# Substitutions in an antibody Fv modelled against a lichenan-specific phosphotransferase IIB component

The starting design was an antibody Fv whose heavy-chain and light-chain loops sat against helices, loops and a short stretch of strand on the lichenan-specific phosphotransferase enzyme IIB component from Bacillota. All structures and effects on binding described here came from a predictive model, not from laboratory measurement.

Target sequence: MNIMLVCNAGMSTGMLAKKMEKVSEGKCKVKAYGIAEYMDHLENINIILVGPQIRFEYEDIKNTAVNIPVLNIDPMKYGSMDAESILKTVYDELGGGNDE

Starting design: VH: EVQLVQSGAEVKKPGASVKVSCKASGYTVSFFWTHWVRQAPGQGLEWIGYIHLLIGLITYRRKFQGRVTMTADTSTSTVYMELSSLRSEDTAVYYCAREGNSPYVVNLLYWGQGTLVTVSS VL: DVQVTQSPSSLSASVGDRVTITCRSSQSVLKLRGKYLLSWYLHKPGKAPQLLIYEASTRASGVPDRFSGSGSGTDFTLTISSLQPEDFATYYCQQVSYGSFTFGQGTKVEIK

The predicted pose of the binder on its target:
């Protein structure tokens, strides 16, 4: 499963992406991009997660990334680097945690 | 339960600064957007800006950029708004407000009681 | 900054009347997950504003069903189907656009 993080904050989104990959136990690849870059990397993306600092970019990202699910990340989960809870949200959106 | 309790009324002279406090209870203040809104006498509501401490986000309405500073103290569960270089038109009731619980719903659900700031020459 | 204009600025009405207030934004109101970021507040002197409607048409908890919201894009409406004595107040719409939360100028609803 290929997950894209889109963020434009000063926080290290690469650390969150790595933590999510680790928690997924190799089931997910997670890459982070800025708002100016993400459009060039949409091939084979299963879901896009939007950082809370840019939550108002959601509709534009959704319209650009046609047929890819797009979610806003909960600010508390993002700020605390709660990769497990963020992944649970991804699995729930894509068909639930029981459907592997 | 969520409560927002603001500091008392203030009287200031033009050119001074004022710092209004908003003490939060029933939740962790750094986990939510806190907004500041004011109402001058005979005028409508005016948004000033917001802060989210955990994600490091502060945004001010352009009109107030350079005169407003928003801070928070997590140890006292308190958010502050400081307005400098006060003018008579800054006379208003100042409110703090918190967004609702859902990160996908953007509304001002919980409000402080308001703080009257009077700027008189 | 975005301009948000309410109409009318004030009105006089009797208990039982149907009241309609409009809100027009100079820019299209943002959506978040398919919902317009447009809210309505009630404000009485000496009290904090009270949320009535959010996401253009969703009533906040505890708000009576005589209040309803509708609209899309730049044009939105608050309707009170049968005005009650406690509904005499000033009503504000609030929209979200990029980097800005903007209130309308308010609509004062007064007893006739």
């Amino acid at each position: 499963m290929n997950i894209m993080l889109v963020c434009n904050a000063g926080m290290s989104t690469g650390m969150l992406a790595k933590k999510m990959e680790k928690v997924s136990e190799g089931k997910c690849k997670v890459k982070a991009y800025g708002i100016a870059e993400y459009m060039d990397h949409l091939e084979n993306i299963n879901i896009i997660l939007v950082g809370p600092q840019i939550r108002f970019e959601y509709e534009d990202i959704k319209n650009t990334a046609v047929n890819i699910p797009v979610l806003n990340i909960d600010p508390m989960k993002y700020g605390s680097m709660d990769a497990e809870s963020i992944l649970k949200t991804v699995y729930d959106e894509l068909g639930g945690g029981n459907d592997e | 339960e969520v409560q927002l309790v603001q500091s008392g009324a203030e009287v200031k002279k033009p050119g001074a600064s004022v710092k209004v406090s908003c003490k939060a209870s029933g939740y962790t203040v750094s986990f939510f957007w806190t907004h500041w809104v004011r109402q001058a006498p005979g005028q409508g509501l005016e948004w000033i800006g917001y802060i989210h401490l955990l994600i490091g986000l502060i945004t001010y309405r352009r009109k107030f950029q350079g005169r407003v500073t928003m801070t928070a103290d997590t140890s006292t569960s308190t958010v502050y708004m400081e307005l400098s270089s006060l003018r008579s038109e800054d006379t208003a009731v100042y409110y703090c407000a918190r967004e609702g619980n859902s990160p996908y719903v953007v509304n001002l659900l919980y409000w402080g009681q308001g703080t009257l700031v009077t700027v008189s020459s | 900054d975005v301009q948000v204009t309410q109409s009318p600025s004030s009105l006089s009405a009797s208990v039982g009347d149907r009241v309609t207030i409009t809100c027009r934004s100079s820019q299209s109101v943002l959506k978040l997950r398919g919902k317009y970021l447009l809210s309505w507040y009630l404000h009485k002197p000496g009290k904090a504003p009270q949320l009535l409607i959010y996401e253009a048409s969703t009533r906040a908890s505890g708000v009576p069903d005589r209040f309803s919201g509708s609209g899309s894009g730049t044009d939105f409406t608050l309707t009170i189907s049968s005005l009650q004595p406690e509904d005499f107040a000033t009503y504000y719409c609030q929209q979200v656009s990029y980097g800005s939360f903007t209130f309308g100028q308010g609509t004062k609803v007064e007893i006739k």

Residues are numbered sequentially along each chain. Heavy-chain Glu99 formed a salt bridge with target Arg55, and heavy-chain Trp33 lay against both that arginine and target Pro75. The second heavy-chain binding loop covered target Pro52, Gln53, Pro75, Met76 and Gly79. Heavy-chain Val106 and light-chain Leu37, Val96 and Phe101 gathered around target Phe56, while other light-chain residues reached target Tyr58, Glu59 and Asp60.

(1) Changing heavy-chain glutamate 99 to alanine gave a far poorer predicted binder than the starting design. Alanine lacks the carboxylate that had paired with target Arg55, and the mutant could not be placed on the target with confidence. The salt bridge therefore appeared to be an anchor of the interface, and the glutamate was kept.

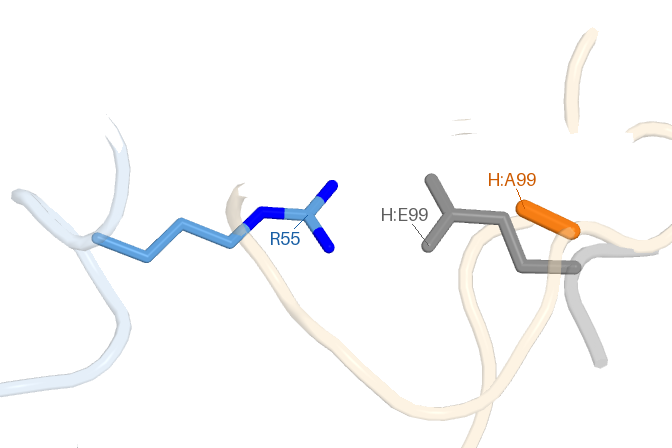
Heavy-chain glutamate 99 to alanine, laid onto the earlier pose, with the old side chain in gray, the new one in orange and target Arg55 in blue. Throughout, dashed lines are the polar contacts of just the one model drawn; some don't hold up in repeat predictions, and the text doesn't count them.

(2) With heavy-chain tyrosine 50 changed to histidine, predicted binding was weaker. The tyrosine had only grazed target Arg55 and Phe56, and the histidine grazed Arg55 alone. Heavy-chain Trp33 and Pro103 also lost their packing against target Pro75, suggesting that the larger ring helped to position other interface residues. The tyrosine stayed.

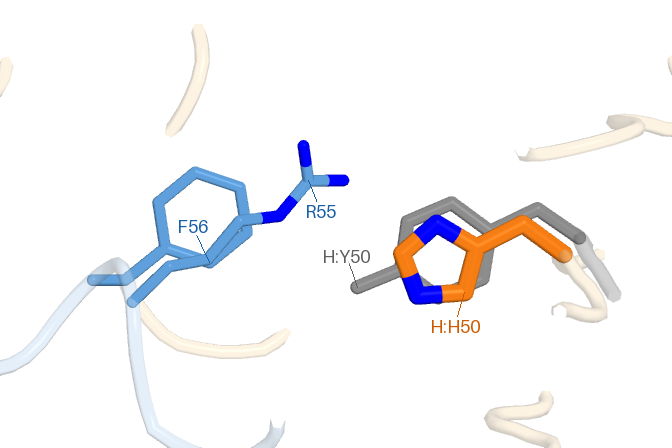
Heavy-chain tyrosine 50 to histidine, beside target Arg55 and Phe56.

(3) Two heavy-chain substitutions, tryptophan 33 to isoleucine and isoleucine 55 to tyrosine, were together predicted to be severely damaging. The tryptophan had spanned target Arg55 and Pro75, while heavy-chain Ile55 had touched target Pro52, Gln53 and Pro75 and hydrogen-bonded to Gln53 through its own backbone. No reliable pose emerged, and the mutant was dropped. Loss of the broad indole ring, crowding by the tyrosine, or both could have been responsible.

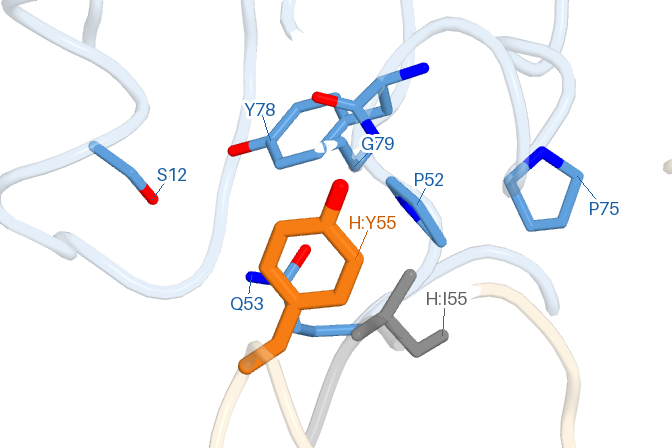
Heavy-chain isoleucine 55 to tyrosine, among target residues including Pro52, Gln53 and Pro75.

(4) A mutant combining heavy-chain leucine 54 to asparagine with light-chain leucine 30 to methionine was inferior by the score. The asparagine kept the leucine's contact with target Gly79 but lost that with target Met76. The new methionine made fuller contact with target Phe56, and heavy-chain Phe32 reached target Met76. These gains may have failed to offset the lost leucine packing, although the two substitutions were not separated. Neither was kept.

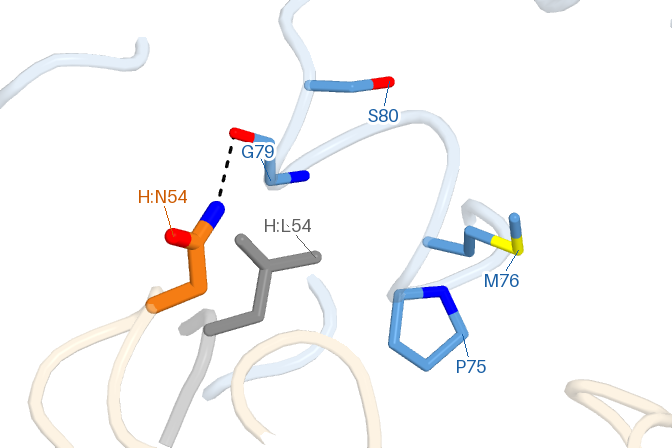
Heavy-chain leucine 54 to asparagine, near target Pro75, Met76, Gly79 and Ser80.

(5) Heavy-chain leucine 54 to glutamine, made alone, yielded a poorer predicted binder. The glutamine rested against target Gly79 and hydrogen-bonded to its backbone, but contact with target Met76 again disappeared. Both amides tried here had lost that contact, which suggested that nonpolar packing against the methionine was worth more than an added hydrogen bond. The starting design remained the best design so far.

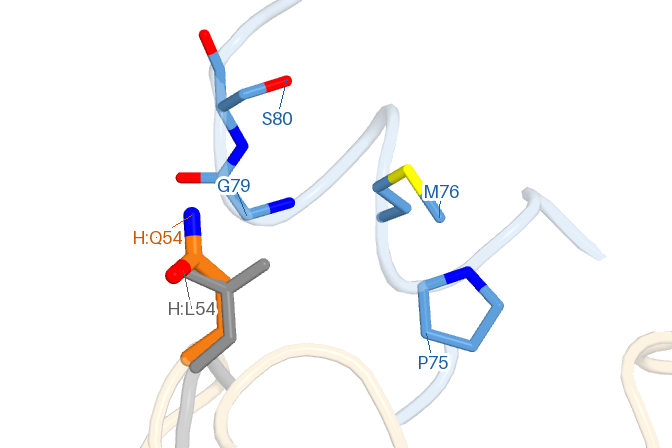
Heavy-chain leucine 54 to glutamine, near target Pro75, Met76, Gly79 and Ser80.

(6) Light-chain tyrosine 98 to lysine was predicted to be advantageous. The tyrosine had hydrogen-bonded to target Asp60, whereas the lysine lay along target Glu57 and formed salt bridges with both Glu57 and Asp60. These acidic residues sit about a helical turn apart, so a flexible, positively charged side chain probably suited them better than a neutral hydroxyl. This mutant became the best design so far and the parent of the next.

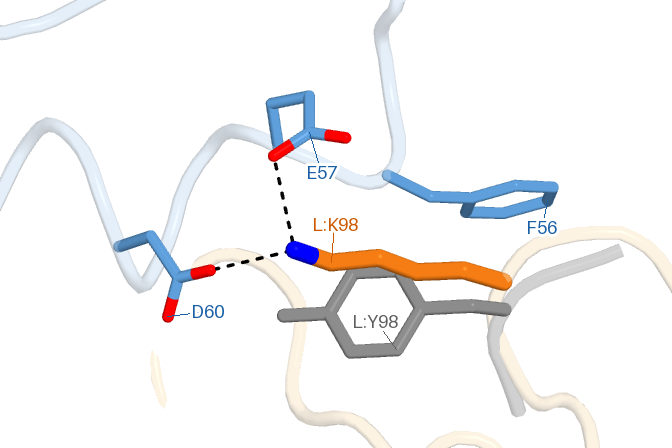
Light-chain tyrosine 98 to lysine, with target Phe56, Glu57 and Asp60.

(7) Heavy-chain asparagine 101 to glycine left predicted binding essentially unchanged. The asparagine had made no consistent contact with the target, and the glycine only brushed target Asp74. Heavy-chain Tyr104 regained a hydrogen bond to the backbone of target Asn72, seen earlier in the starting design, without evident benefit. The substitution was not carried forward.

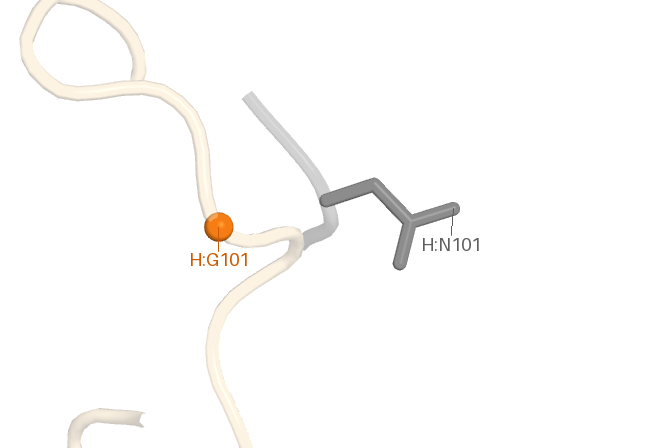
Heavy-chain asparagine 101 to glycine, with no target residue close enough to be drawn.

(8) Heavy-chain phenylalanine 31 to asparagine was predicted to be tolerated, with neither gain nor loss. Both side chains lay against target Met76, so this contact apparently did not require an aromatic ring. Unlike the amides at heavy-chain position 54, this one still reached the methionine. The best design so far was unchanged.

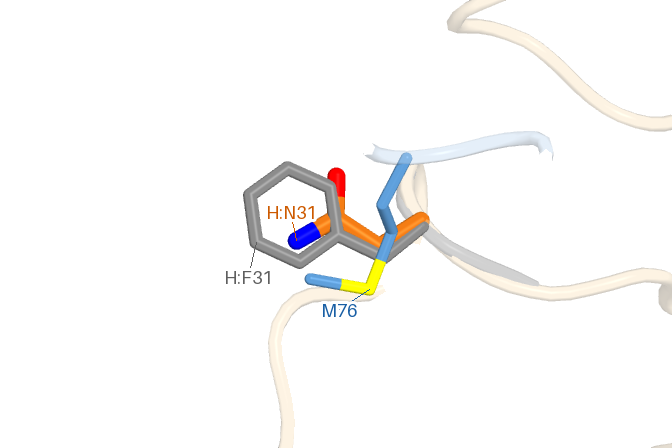
Heavy-chain phenylalanine 31 to asparagine, next to target Met76.

(9) The mutant carrying heavy-chain threonine 28 to isoleucine and heavy-chain leucine 53 to alanine was about level with the best design so far by the score. Neither position engaged the target steadily before or after the change, which probably explained the lack of effect. Both substitutions were left behind.

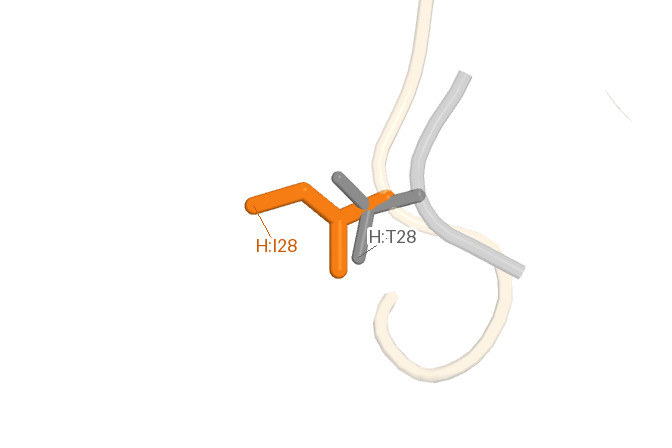
Heavy-chain threonine 28 to isoleucine, with no target residue near enough to be shown.

(10) When heavy-chain isoleucine 55 to aspartate was paired with heavy-chain glutamate 99 to aspartate, predicted binding stayed about the same. The pose nevertheless shifted. Heavy-chain Asp55 gave up the isoleucine's contacts with target Pro52, Gln53 and Pro75, settling against target Gly10 and Ser12 and hydrogen-bonding to the Met11 and Ser12 backbone and the Ser12 side chain. The shorter acid at heavy-chain position 99 still paired with target Arg55. Heavy-chain His52 and Leu54 lost their contacts with target Pro75, Met76 and Gly79, while heavy-chain Phe31 reached target Gly79 and Ser80 and heavy-chain Phe32 reached target Pro75. Gains and losses seemed to cancel, and the pair was not adopted.

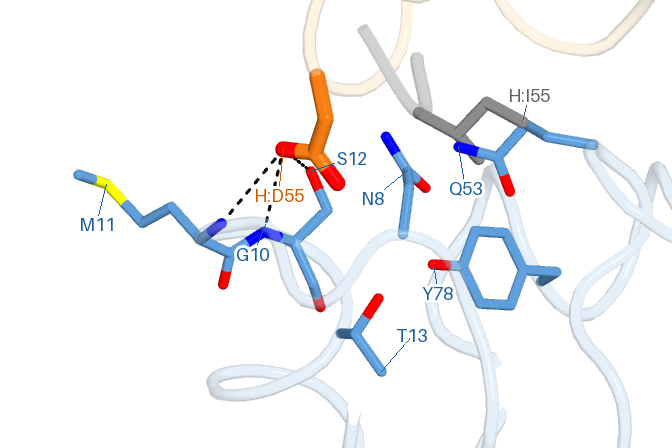
Heavy-chain isoleucine 55 to aspartate, with the old binder laid onto the new pose, near target residues including Gly10, Met11, Ser12 and Gln53.

(11) Heavy-chain proline 103 to valine together with light-chain leucine 37 to glutamate produced a comparable predicted binder. The valine kept the proline's contact with target Asp74 and added target Asn72, but the glutamate lost the leucine's contact with target Phe56. Heavy-chain Tyr104 gained packing against target Tyr58 and a hydrogen bond to the target Asn72 backbone. The substitutions may have offset each other or each mattered little, and neither was retained.

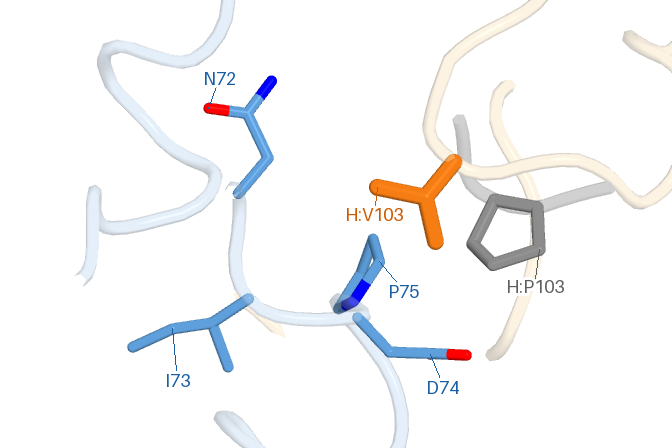
Heavy-chain proline 103 to valine, alongside target Asn72, Ile73, Asp74 and Pro75.

(12) Changing light-chain valine 96 to leucine made predicted binding weaker. The leucine still touched target Phe56, but light-chain Leu30 lost its packing against that ring, as did light-chain Lys98 against target Glu57. The extra bulk probably disturbed an already close fit, so the valine was kept.

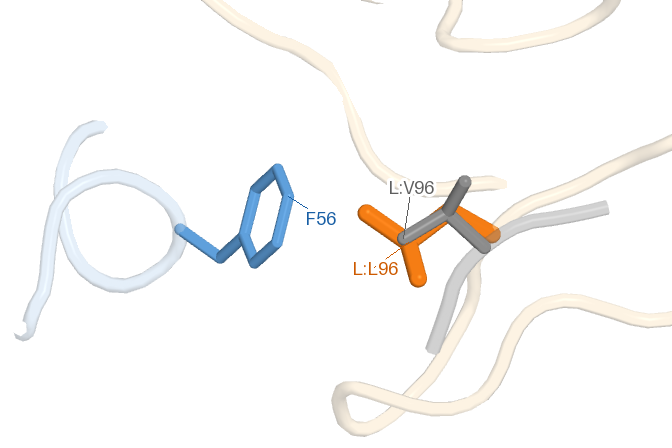
Light-chain valine 96 to leucine, beside target Phe56.

(13) Heavy-chain leucine 57 to glutamine gave a better predicted binder. Like the leucine, the glutamine lay against target Gln53, but it also hydrogen-bonded to that residue's backbone. Elsewhere, heavy-chain Trp33 reached target Pro52 and heavy-chain Tyr104 recovered its bond to the target Asn72 backbone, while heavy-chain Pro103 lost contact with target Asp74. The amide plausibly helped by satisfying a backbone group in a target loop without sacrificing its own packing. This mutant, which also carried light-chain Lys98, became the best design so far.

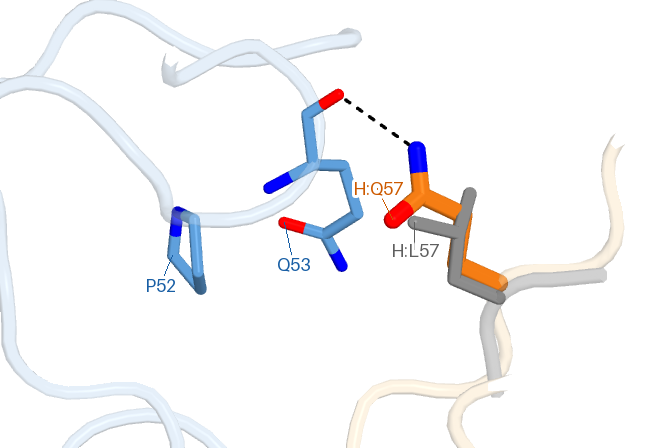
Heavy-chain leucine 57 to glutamine, with target Pro52 and Gln53.

(14) The combination of heavy-chain tryptophan 33 to lysine and light-chain phenylalanine 101 to isoleucine was far inferior by the score. The tryptophan had covered target Pro52, Arg55 and Pro75, and the phenylalanine had met target Phe56. The mutant had no trustworthy pose and was discarded. It removed aromatic surface from both chains and may have put a positive charge beside target Arg55, but the share of each substitution was unknown.

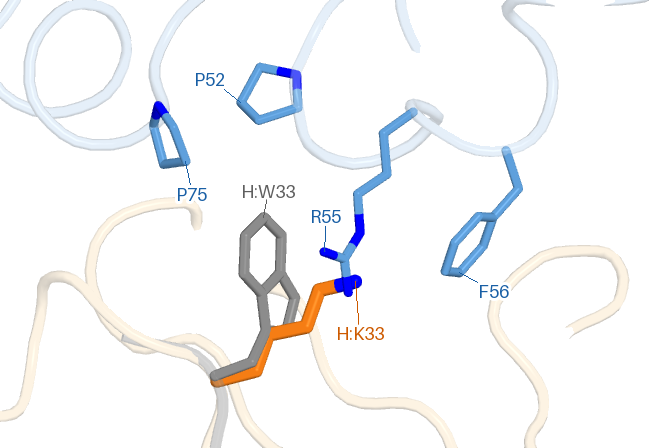
Heavy-chain tryptophan 33 to lysine, laid onto the earlier pose, with target Pro52, Arg55, Phe56 and Pro75.

(15) With heavy-chain phenylalanine 31 to asparagine and heavy-chain glycine 100 to proline, predicted binding was stronger. The asparagine preserved the contact with target Met76, and neither the glycine nor the proline touched the target steadily. Further along the loop, heavy-chain Pro103 left target Pro75 to lie against target Asn72 and Asp74, and its backbone hydrogen-bonded to Asn72. Heavy-chain Tyr50 lost contact with target Phe56. Because the asparagine alone had been neutral in mutant 8, the proline was the likelier cause, perhaps by restricting the loop's shape, although it was never tested alone. Both substitutions were kept.

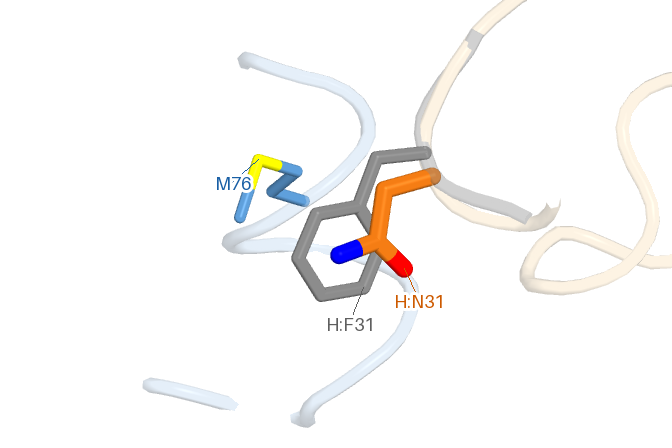
Heavy-chain phenylalanine 31 to asparagine, shown with target Met76.

Mutant 15 was the best design overall. It carried heavy-chain Asn31, Gln57 and Pro100 and light-chain Lys98, had a confidently modelled interface, and was a far better predicted binder than the starting design.

Final design: VH: EVQLVQSGAEVKKPGASVKVSCKASGYTVSNFWTHWVRQAPGQGLEWIGYIHLLIGQITYRRKFQGRVTMTADTSTSTVYMELSSLRSEDTAVYYCAREPNSPYVVNLLYWGQGTLVTVSS VL: DVQVTQSPSSLSASVGDRVTITCRSSQSVLKLRGKYLLSWYLHKPGKAPQLLIYEASTRASGVPDRFSGSGSGTDFTLTISSLQPEDFATYYCQQVSKGSFTFGQGTKVEIK

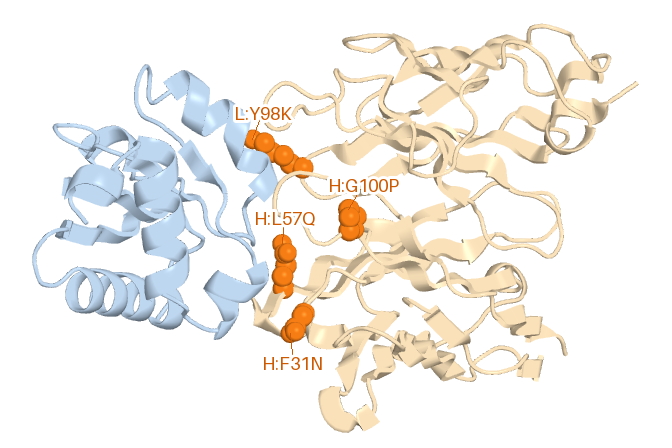
The whole final complex, with the target in pale blue, the binder in pale orange and the side chains that differ from the start as orange spheres.

Overall, the predictions favored matching the target's charges at two sites: an acid at heavy-chain position 99 for target Arg55, and a lysine at light-chain position 98 for target Glu57 and Asp60. They also favored nonpolar packing, with heavy-chain Trp33 across target Pro52, Arg55 and Pro75, heavy-chain Leu54 against target Met76, and a close-fitting cluster around target Phe56 that included a compact valine at light-chain position 96. A polar side chain was favored where it added a hydrogen bond and kept its packing, as heavy-chain Gln57 did at target Gln53. Tyrosine at heavy-chain position 50 and, less certainly, proline at heavy-chain position 100 seemed to support the interface indirectly.

The predictions argued against removing the acid at heavy-chain position 99, placing an amide at heavy-chain position 54, or enlarging light-chain Val96 to leucine. Replacing heavy-chain Trp33 also looked risky, since both mutants lacking it were far poorer predicted binders, although each carried a second substitution.